The target was [ribosomal protein bS18]-alanine N-acetyltransferase from Cellvibrionales.

Target sequence: MNLDHVSIRPMSLIDINEVSYIEKIATPYPWRKEQFTDSHKKHTCLIMAIGSSIIGYVIYNTVVDDAEVINIAIHPEYQHNGYGRYLLEYLISILPKSTKRFFLEVRVTNTNAIYLYEDIGFVAICERKNYYCSASKTEDAILMALEL

Starting minibinder sequence: MPRRELDREEFYEDLRQLRIEIRMDGRLTADEVIALALDIAGSYEGLDDEAREGFNQYLNYLLEIVEDQASGRRPFAR

Co-folded model of the target and the binder:
Amino acid sequence: MNLDHVSIRPMSLIDINEVSYIEKIATPYPWRKEQFTDSHKKHTCLIMAIGSSIIGYVIYNTVVDDAEVINIAIHPEYQHNGYGRYLLEYLISILPKSTKRFFLEVRVTNTNAIYLYEDIGFVAICERKNYYCSASKTEDAILMALEL
Amino acid sequence: MPRRELDREEFYEDLRQLRIEIRMDGRLTADEVIALALDIAGSYEGLDDEAREGFNQYLNYLLEIVEDQASGRRPFAR
Repeated sequence: MNLDHVSIRPMSLIDINEVSYIEKIATPYPWRKEQFTDSHKKHTCLIMAIGSSIIGYVIYNTVVDDAEVINIAIHPEYQHNGYGRYLLEYLISILPKSTKRFFLEVRVTNTNAIYLYEDIGFVAICERKNYYCSASKTEDAILMALEL
Repeated sequence: MPRRELDREEFYEDLRQLRIEIRMDGRLTADEVIALALDIAGSYEGLDDEAREGFNQYLNYLLEIVEDQASGRRPFAR
């Protein structure tokens, strides 16, 4: 992993087209662009870039002494190279000192992400069967938490 | 039944459990979530100013989850 040109910075509105493109190629269930603009208003949004090219992003929220990842993705060409771990560890390092628990939700079929989260120290706290039940389509998810 | 003395860790744990229930039951309405959150707060004796502010912040957060789910798509963490 070459860090010479890696930067993490606040997401701006002009980044959202490129972020939305990465979202579409990184997951079979991408957010719509409007969800990124909504989160930009409500949440903290960071991008990770090499030079001028965005290679990943994270959207998170803090509430009292809790934090949660709302969305996180790494561009497919940069996956499995440690960038996801780097971005998540960076986020953990900048959370308010009062933060006691950090949550995320992950699809049960995303085994690579689950391994990463477990390796960082997240523990599964519940499994969500049939979480979205519309027109007989459902996706199971795992809620995971990291004690800080 | 007597109300519990305020314990902040227990209070926020109750609110976290409600968060889990909202995510598990994608059909809870804003009014139902408000009622459940107020029941939690009402089970404690005397919320101080800090706990009231934390409750307000947490309730707003829960209502954002309800609104997101009502839009027909649920966010997933990766």

All structures and outcomes described here were computed predictions, and none was confirmed by experiment.

## Design 1: R16P, Y58R and R78N

The predicted binding outlook for R16P, Y58R and R78N together was negative. In the starting binder, R16 on helix 1 formed salt bridges with target D65 and D66, Y58 on helix 3 hydrogen-bonded to target D66, and R78, ending the C-terminal loop, paired with target E23. The variant could not be placed reliably. Lost polar contacts or a helix distorted by proline may have contributed, but no edit was isolated. The starting design remained the baseline.

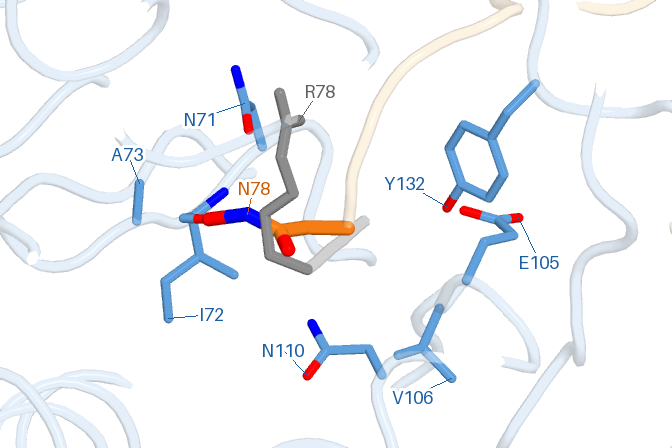
Binder edit R78N near target N71, I72 and A73, with the old side chain gray, the new one orange and target residues blue. Only one of the repeated predictions is pictured each time, with dashes for its possible hydrogen bonds; a bond that most other predictions lack is treated as absent in the text.

## Design 2: R74E

Against the baseline, R74E was predicted to bind equivalently. The loop arginine had rested against target Y131 and Y132, whereas glutamate lay against target Y29 and formed a salt bridge with target R107. One set of contacts apparently compensated for the other, and the edit was not kept.

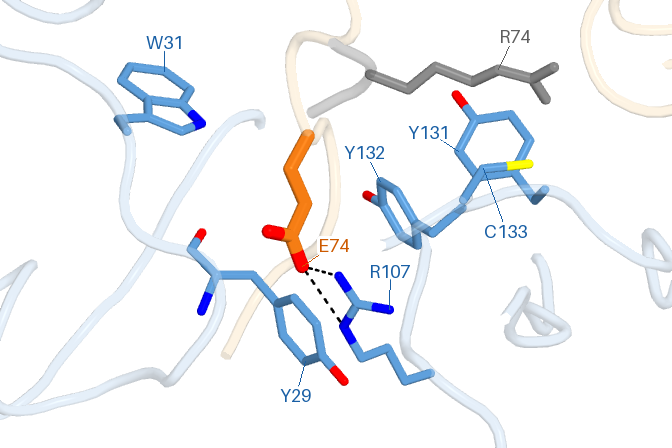
Binder edit R74E beside target Y29, R107, Y131 and Y132.

## Design 3: Y12S, Y61F and R78Y

The variant carrying Y12S, Y61F and R78Y lost predicted affinity. Serine removed the helix 1 ring that had covered target V64, phenylalanine lacked the hydroxyl that had linked helix 3 to target E68, and tyrosine could not replace the terminal salt bridge to target E23. No dependable bound structure emerged to show which loss mattered, and the baseline stood.

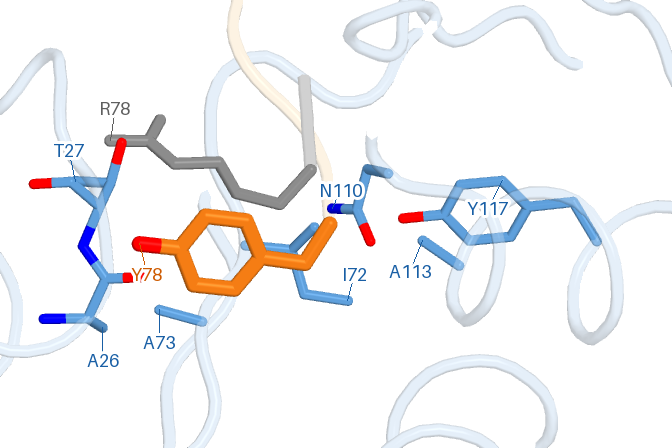
Binder edit R78Y among target T27, I72, A73 and Y117.

## Design 4: Y12H, E13S and F76I

When Y12H, E13S and F76I were put into the binder, computed affinity fell. On helix 1, Y12 had contacted target V64 and E13 had paired with target R101, while loop residue F76 only grazed the target. The variant's position was too uncertain to explain the decline through new contacts. All three edits were discarded.

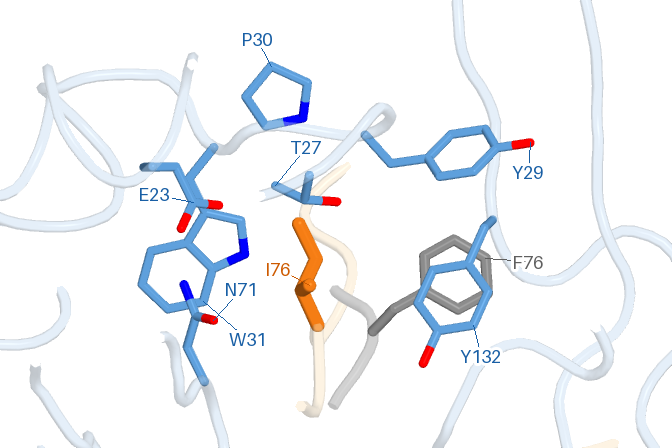
Binder edit F76I near target T27, Y29, W31 and Y132.

## Design 5: R74Y

Modelling suggested that R74Y did not affect recognition of the target. Packing against target Y131 and Y132 gave way to a hydrogen bond from the residue's backbone to target W31, and binder F76 gained a main-chain hydrogen bond with target I70. As with glutamate, the result implied little need for arginine here. The baseline was unchanged.

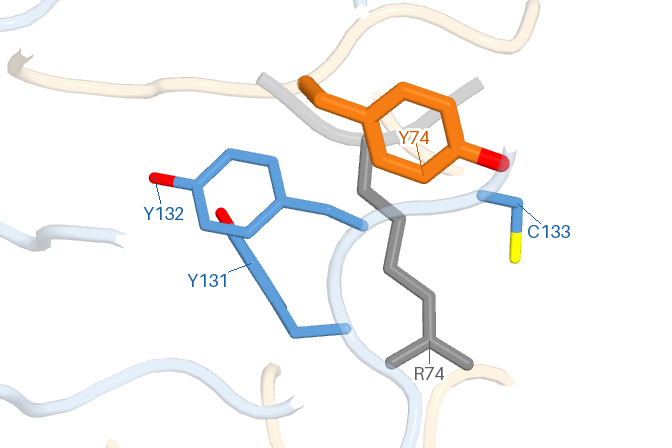
Binder edit R74Y beside target Y131, Y132 and C133.

## Design 6: M24I

The predicted binding verdict for M24I was steady. Methionine on helix 1 had only brushed target R128, while isoleucine settled against target C126. The main-chain bond between binder F76 and target I70 also appeared again. These additions brought no evident benefit, and methionine was retained.

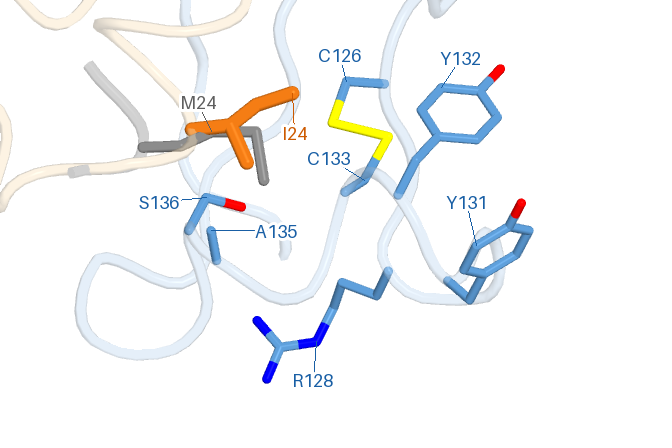
Binder edit M24I near target C126, R128 and Y131.

## Design 7: R73Q

For R73Q, the computed binding outlook was neutral. The loop arginine had sat near the like charge of target R32. Glutamine removed that charge, lay against target Q35 and hydrogen-bonded to it through the binder backbone. Relieving the possible repulsion was apparently not enough, and the edit was set aside.

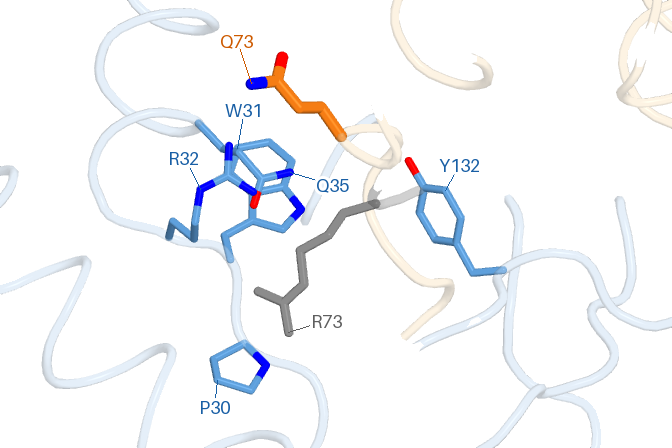
Binder edit R73Q beside target W31, R32 and Q35.

## Design 8: F76Q

Compared with the baseline, F76Q gave stronger predicted binding. Phenylalanine had made only glancing contacts. Glutamine fitted against target T27, R107 and Y132 and hydrogen-bonded to target T27 and the backbone of target Y29, while its main chain paired with those of target I70 and I72.

Nearby, binder P75 gained packing against target I70, and binder R78 a main-chain bond with target I72. The bulky ring had probably suited this site poorly, and replacing it may have let the loop settle. F76Q entered the baseline.

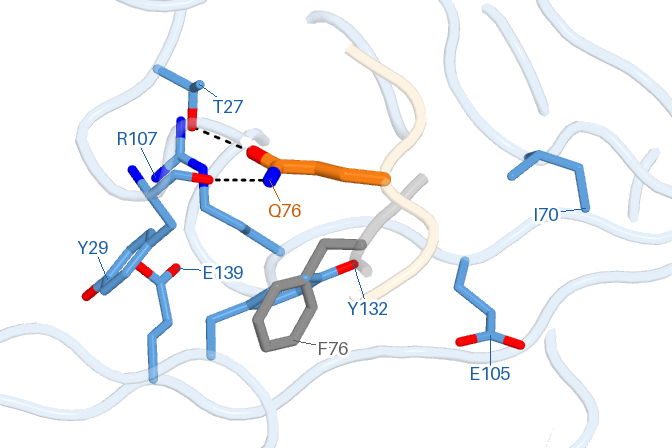
Binder edit F76Q among target T27, Y29, I70, R107 and Y132.

## Design 9: E13N

The E13N variant kept its predicted affinity. Glutamate on helix 1 had formed a salt bridge with target R101, whereas asparagine found no lasting partner. The bridge seemed to contribute little, as often happens when water competes for both charges. The edit was not adopted.

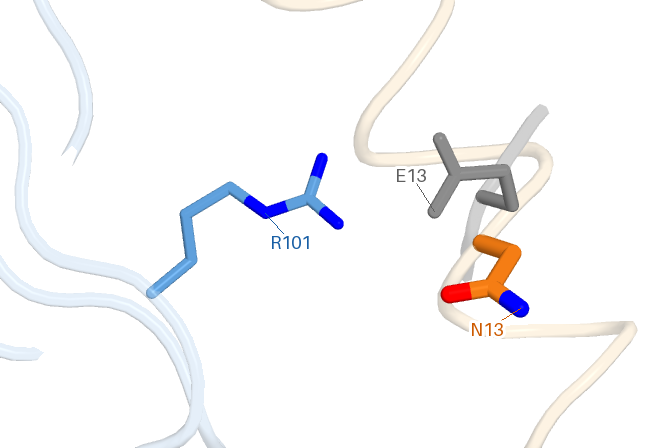
Binder edit E13N beside target R101.

## Design 10: Y12I, I22E and A77L

With Y12I, I22E and A77L in the binder, predicted affinity fell sharply. In the baseline, loop residue A77 nestled against target L104 and Y117 and shared a main-chain hydrogen bond with target E105, while I22 on helix 1 had no persistent target contact.

The variant had no reliable bound arrangement. Leucine may have crowded the alanine site, but the new charge at position 22 or the lost ring at position 12 could also have been responsible. None of the edits was kept.

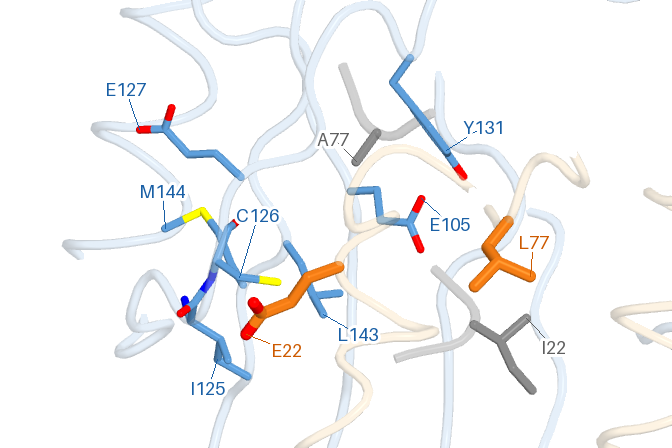
Binder edits A77L and I22E, laid onto the earlier design's pose, with target E105, I125, Y131 and L143.

## Design 11: E13D, D25E and E64L

The model suggested that E13D, D25E and E64L together left recognition unchanged. On helix 1, position 13 lost its salt bridge with target R101, and position 25 its faint contact with target R128. On helix 3, position 64 traded a hydrogen bond to target H43 for packing against target K42. These contacts looked dispensable, although opposing effects could have cancelled. The baseline stayed as it was.

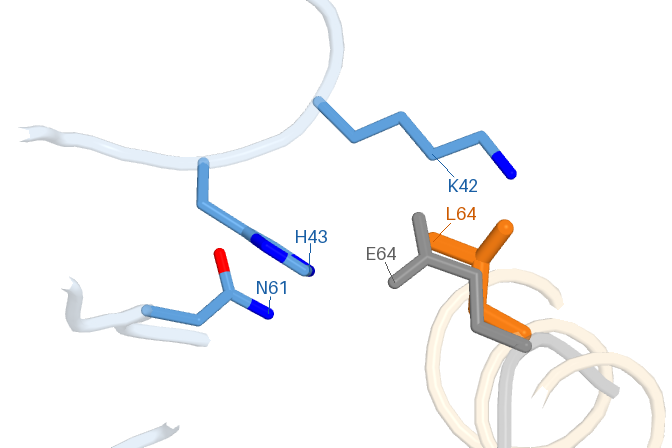
Binder edit E64L near target K42, H43 and N61.

## Design 12: I22V

For I22V, the verdict was steady predicted binding. Neither side chain engaged the target consistently, so trimming one carbon from this hydrophobic helix 1 residue presumably mattered little to the interface. Isoleucine was retained.

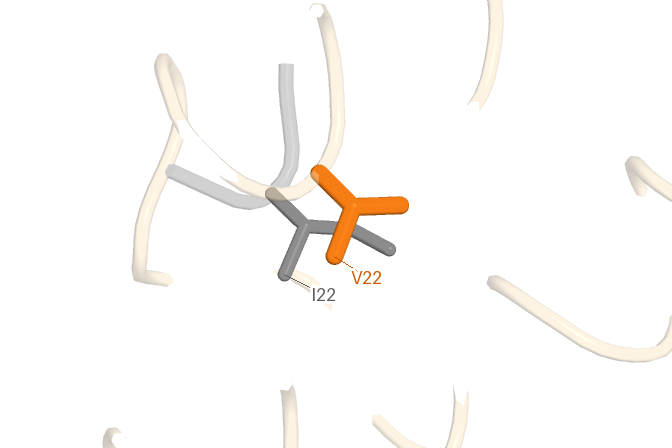
Binder edit I22V, with no target residue close enough to be drawn.

## Design 13: R73W

The predicted binding outlook for R73W was positive. In the current baseline, R73 lay against target W31 and Q35, paired with target D38 and made hydrogen bonds to target Q35 and S39, but it also approached the positive target K42. Tryptophan gave up the polar bonds, preserved the packing and extended it to target I70. Binder Q76 also gained a hydrogen bond to target R107.

Since glutamine had removed the charge without benefit on an earlier baseline, the broad aromatic surface was the likelier advantage. R73W was carried forward.

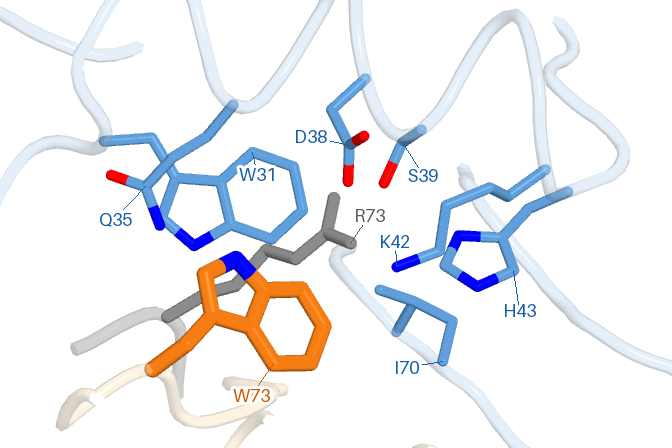
Binder edit R73W among target W31, Q35, D38, K42 and I70.

## Design 14: R19F

Set against the baseline, R19F was computed to bind more strongly. Arginine on helix 1 had bridged to target E68 and E105 while touching target F103. Phenylalanine lost both salt bridges and packed against target E68 and F103, and binder P75 gained contact with target E105. A nonpolar ring plausibly suited the aromatic neighbour while avoiding the cost of stripping water from a charge. R19F joined the baseline.

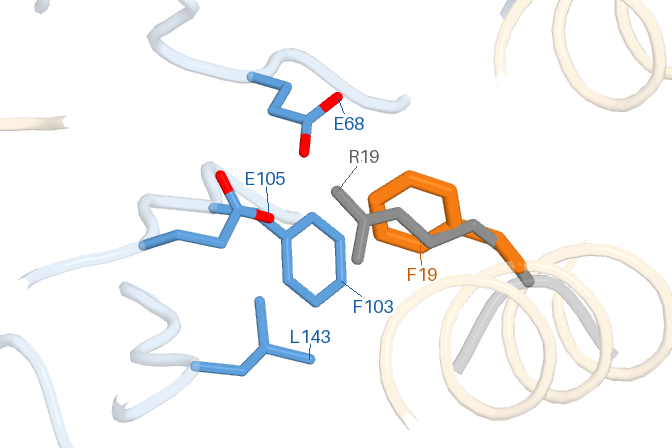
Binder edit R19F beside target E68, F103, E105 and L143.

## Design 15: M24R, A77N and R78K

The variant with M24R, A77N and R78K suffered a large loss of predicted affinity. Binder position 24 kept contact with target C126 but lost target E127. Asparagine at 77 lay against target I72 instead of target L104 and Y117. Lysine at 78 preserved the salt bridge with target E23 but not the hydrogen bond to the backbone of target Y29.

As in design 10, a steep decline accompanied a larger residue at 77, suggesting a tight site, although neither design isolated that edit. The baseline was retained.

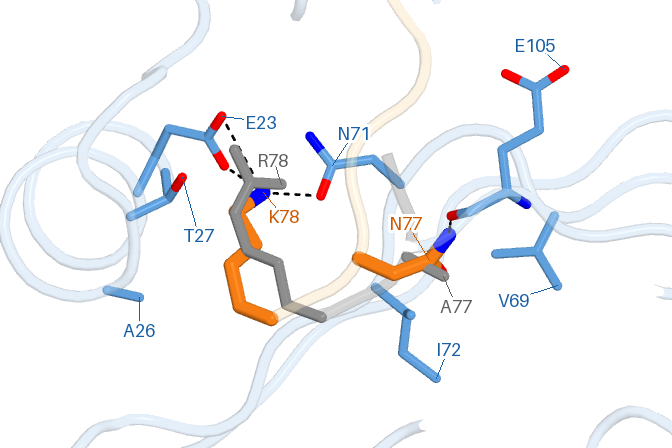
Binder edits R78K and A77N near target E23, N71, I72 and E105.

## Design 16: R78I

When R78I alone was introduced, modelled affinity fell. Isoleucine maintained the packing against target T27 and A73 and the main-chain bond with target I72. It lost the salt bridge with target E23 and the hydrogen bonds to target N71 and the backbone of target Y29. Nonpolar bulk apparently could not replace arginine's charged, hydrogen-bonding tip, and the edit was dropped.

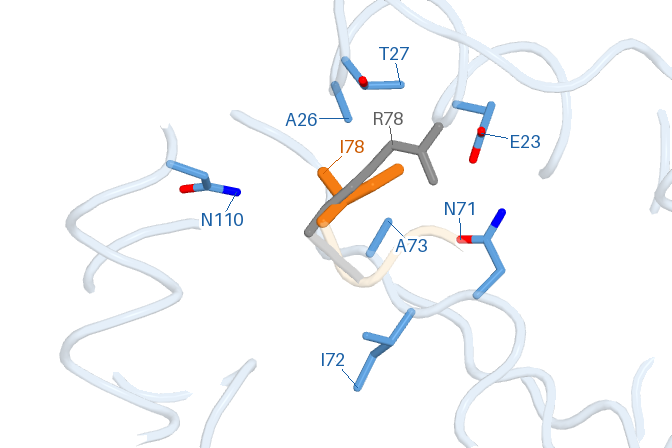
Binder edit R78I among target E23, T27, N71 and A73.

## Design 17: G54A, Q57E and S71R

Modelling suggested that G54A, Q57E and S71R, all on helix 3, enhanced recognition. Binder G54 and Q57 had scarcely reached the target. Alanine now touched target V64, and glutamate lay against target V63 and V64 and hydrogen-bonded to the latter's backbone. Arginine at 71 formed a salt bridge with target D38, where serine had lacked a stable partner.

Alanine may also have steadied the helix, but no single edit could be credited. All three entered the baseline.

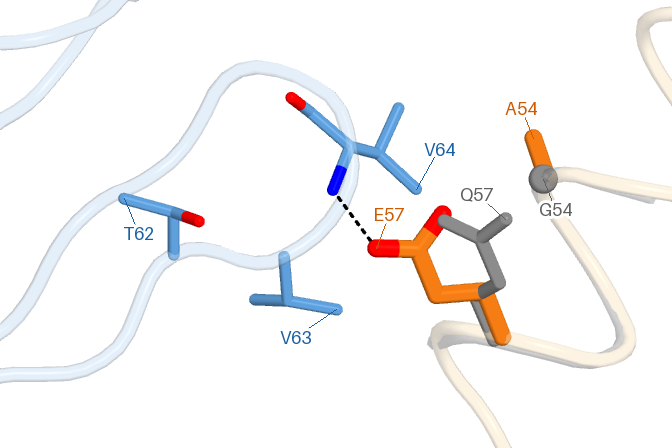
Binder edits Q57E and G54A beside target T62, V63 and V64.

## Design 18: Q76G

The computed binding verdict for Q76G was steady. Glycine kept the main-chain bond with target I70 but lost the side-chain contacts with target R107 and Y132, while binder E64 gained polar contacts with target K42 and H43. The earlier benefit of F76Q may therefore have owed more to removing phenylalanine than to glutamine's own contacts. Glutamine stayed in the baseline.

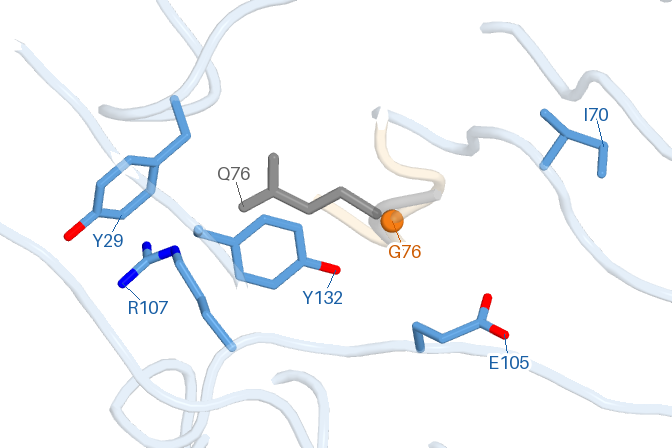
Binder edit Q76G near target I70, R107 and Y132.

## The resulting binder

The best binder overall was design 17, which carried R19F, G54A, Q57E, S71R, R73W and F76Q. It was predicted to bind far better than the starting design, with a confidently modelled interface.

Final sequence: MPRRELDREEFYEDLRQLFIEIRMDGRLTADEVIALALDIAGSYEGLDDEAREAFNEYLNYLLEIVEDQARGWRPQAR

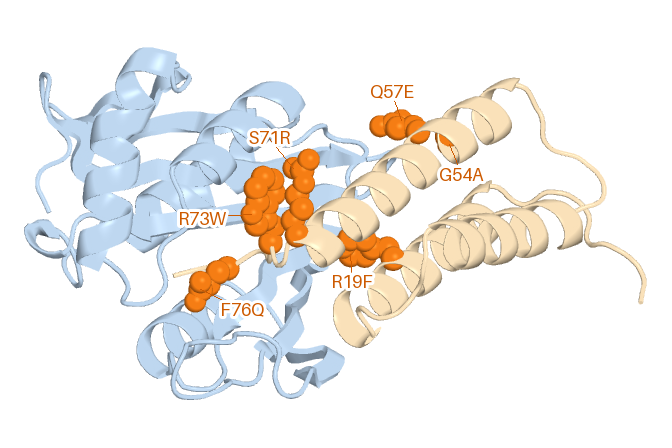
The whole final complex, with the target pale blue, the binder pale orange and side chains that differ from the start as orange spheres.

## What the predictions favored

The predictions favored a binder loop whose main chain paired with target I70, I72 and E105. They preferred tryptophan at binder position 73, glutamine or glycine over phenylalanine at 76, and arginine at 78 facing target E23. A small residue at 77 probably mattered too, whereas position 74 accepted varied chemistry.

On binder helix 1, an aromatic residue at 19 was favored against target F103, alongside hydrophobic I20 and M24. Binder R16 paired with target D65 and D66, and binder R23 with target E68 and E105, although neither was tested alone. On helix 3, A54, E57, Y58 and Y61 covered the patch around target V63 and V64, and binder R71 met target D38, with the three edits there supported only as a group.

The clearest things to avoid were phenylalanine at binder position 76 and a nonpolar replacement for R78. Enlarging binder A77, or replacing its Y12, R16, Y58 or Y61, also looked risky, though only on the evidence of combined edits. Salt bridges were favored selectively: the one at binder position 13 was dispensable, those at 19 were better exchanged for aromatic packing, and the one at 78, with its accompanying hydrogen bonds, appeared worth keeping.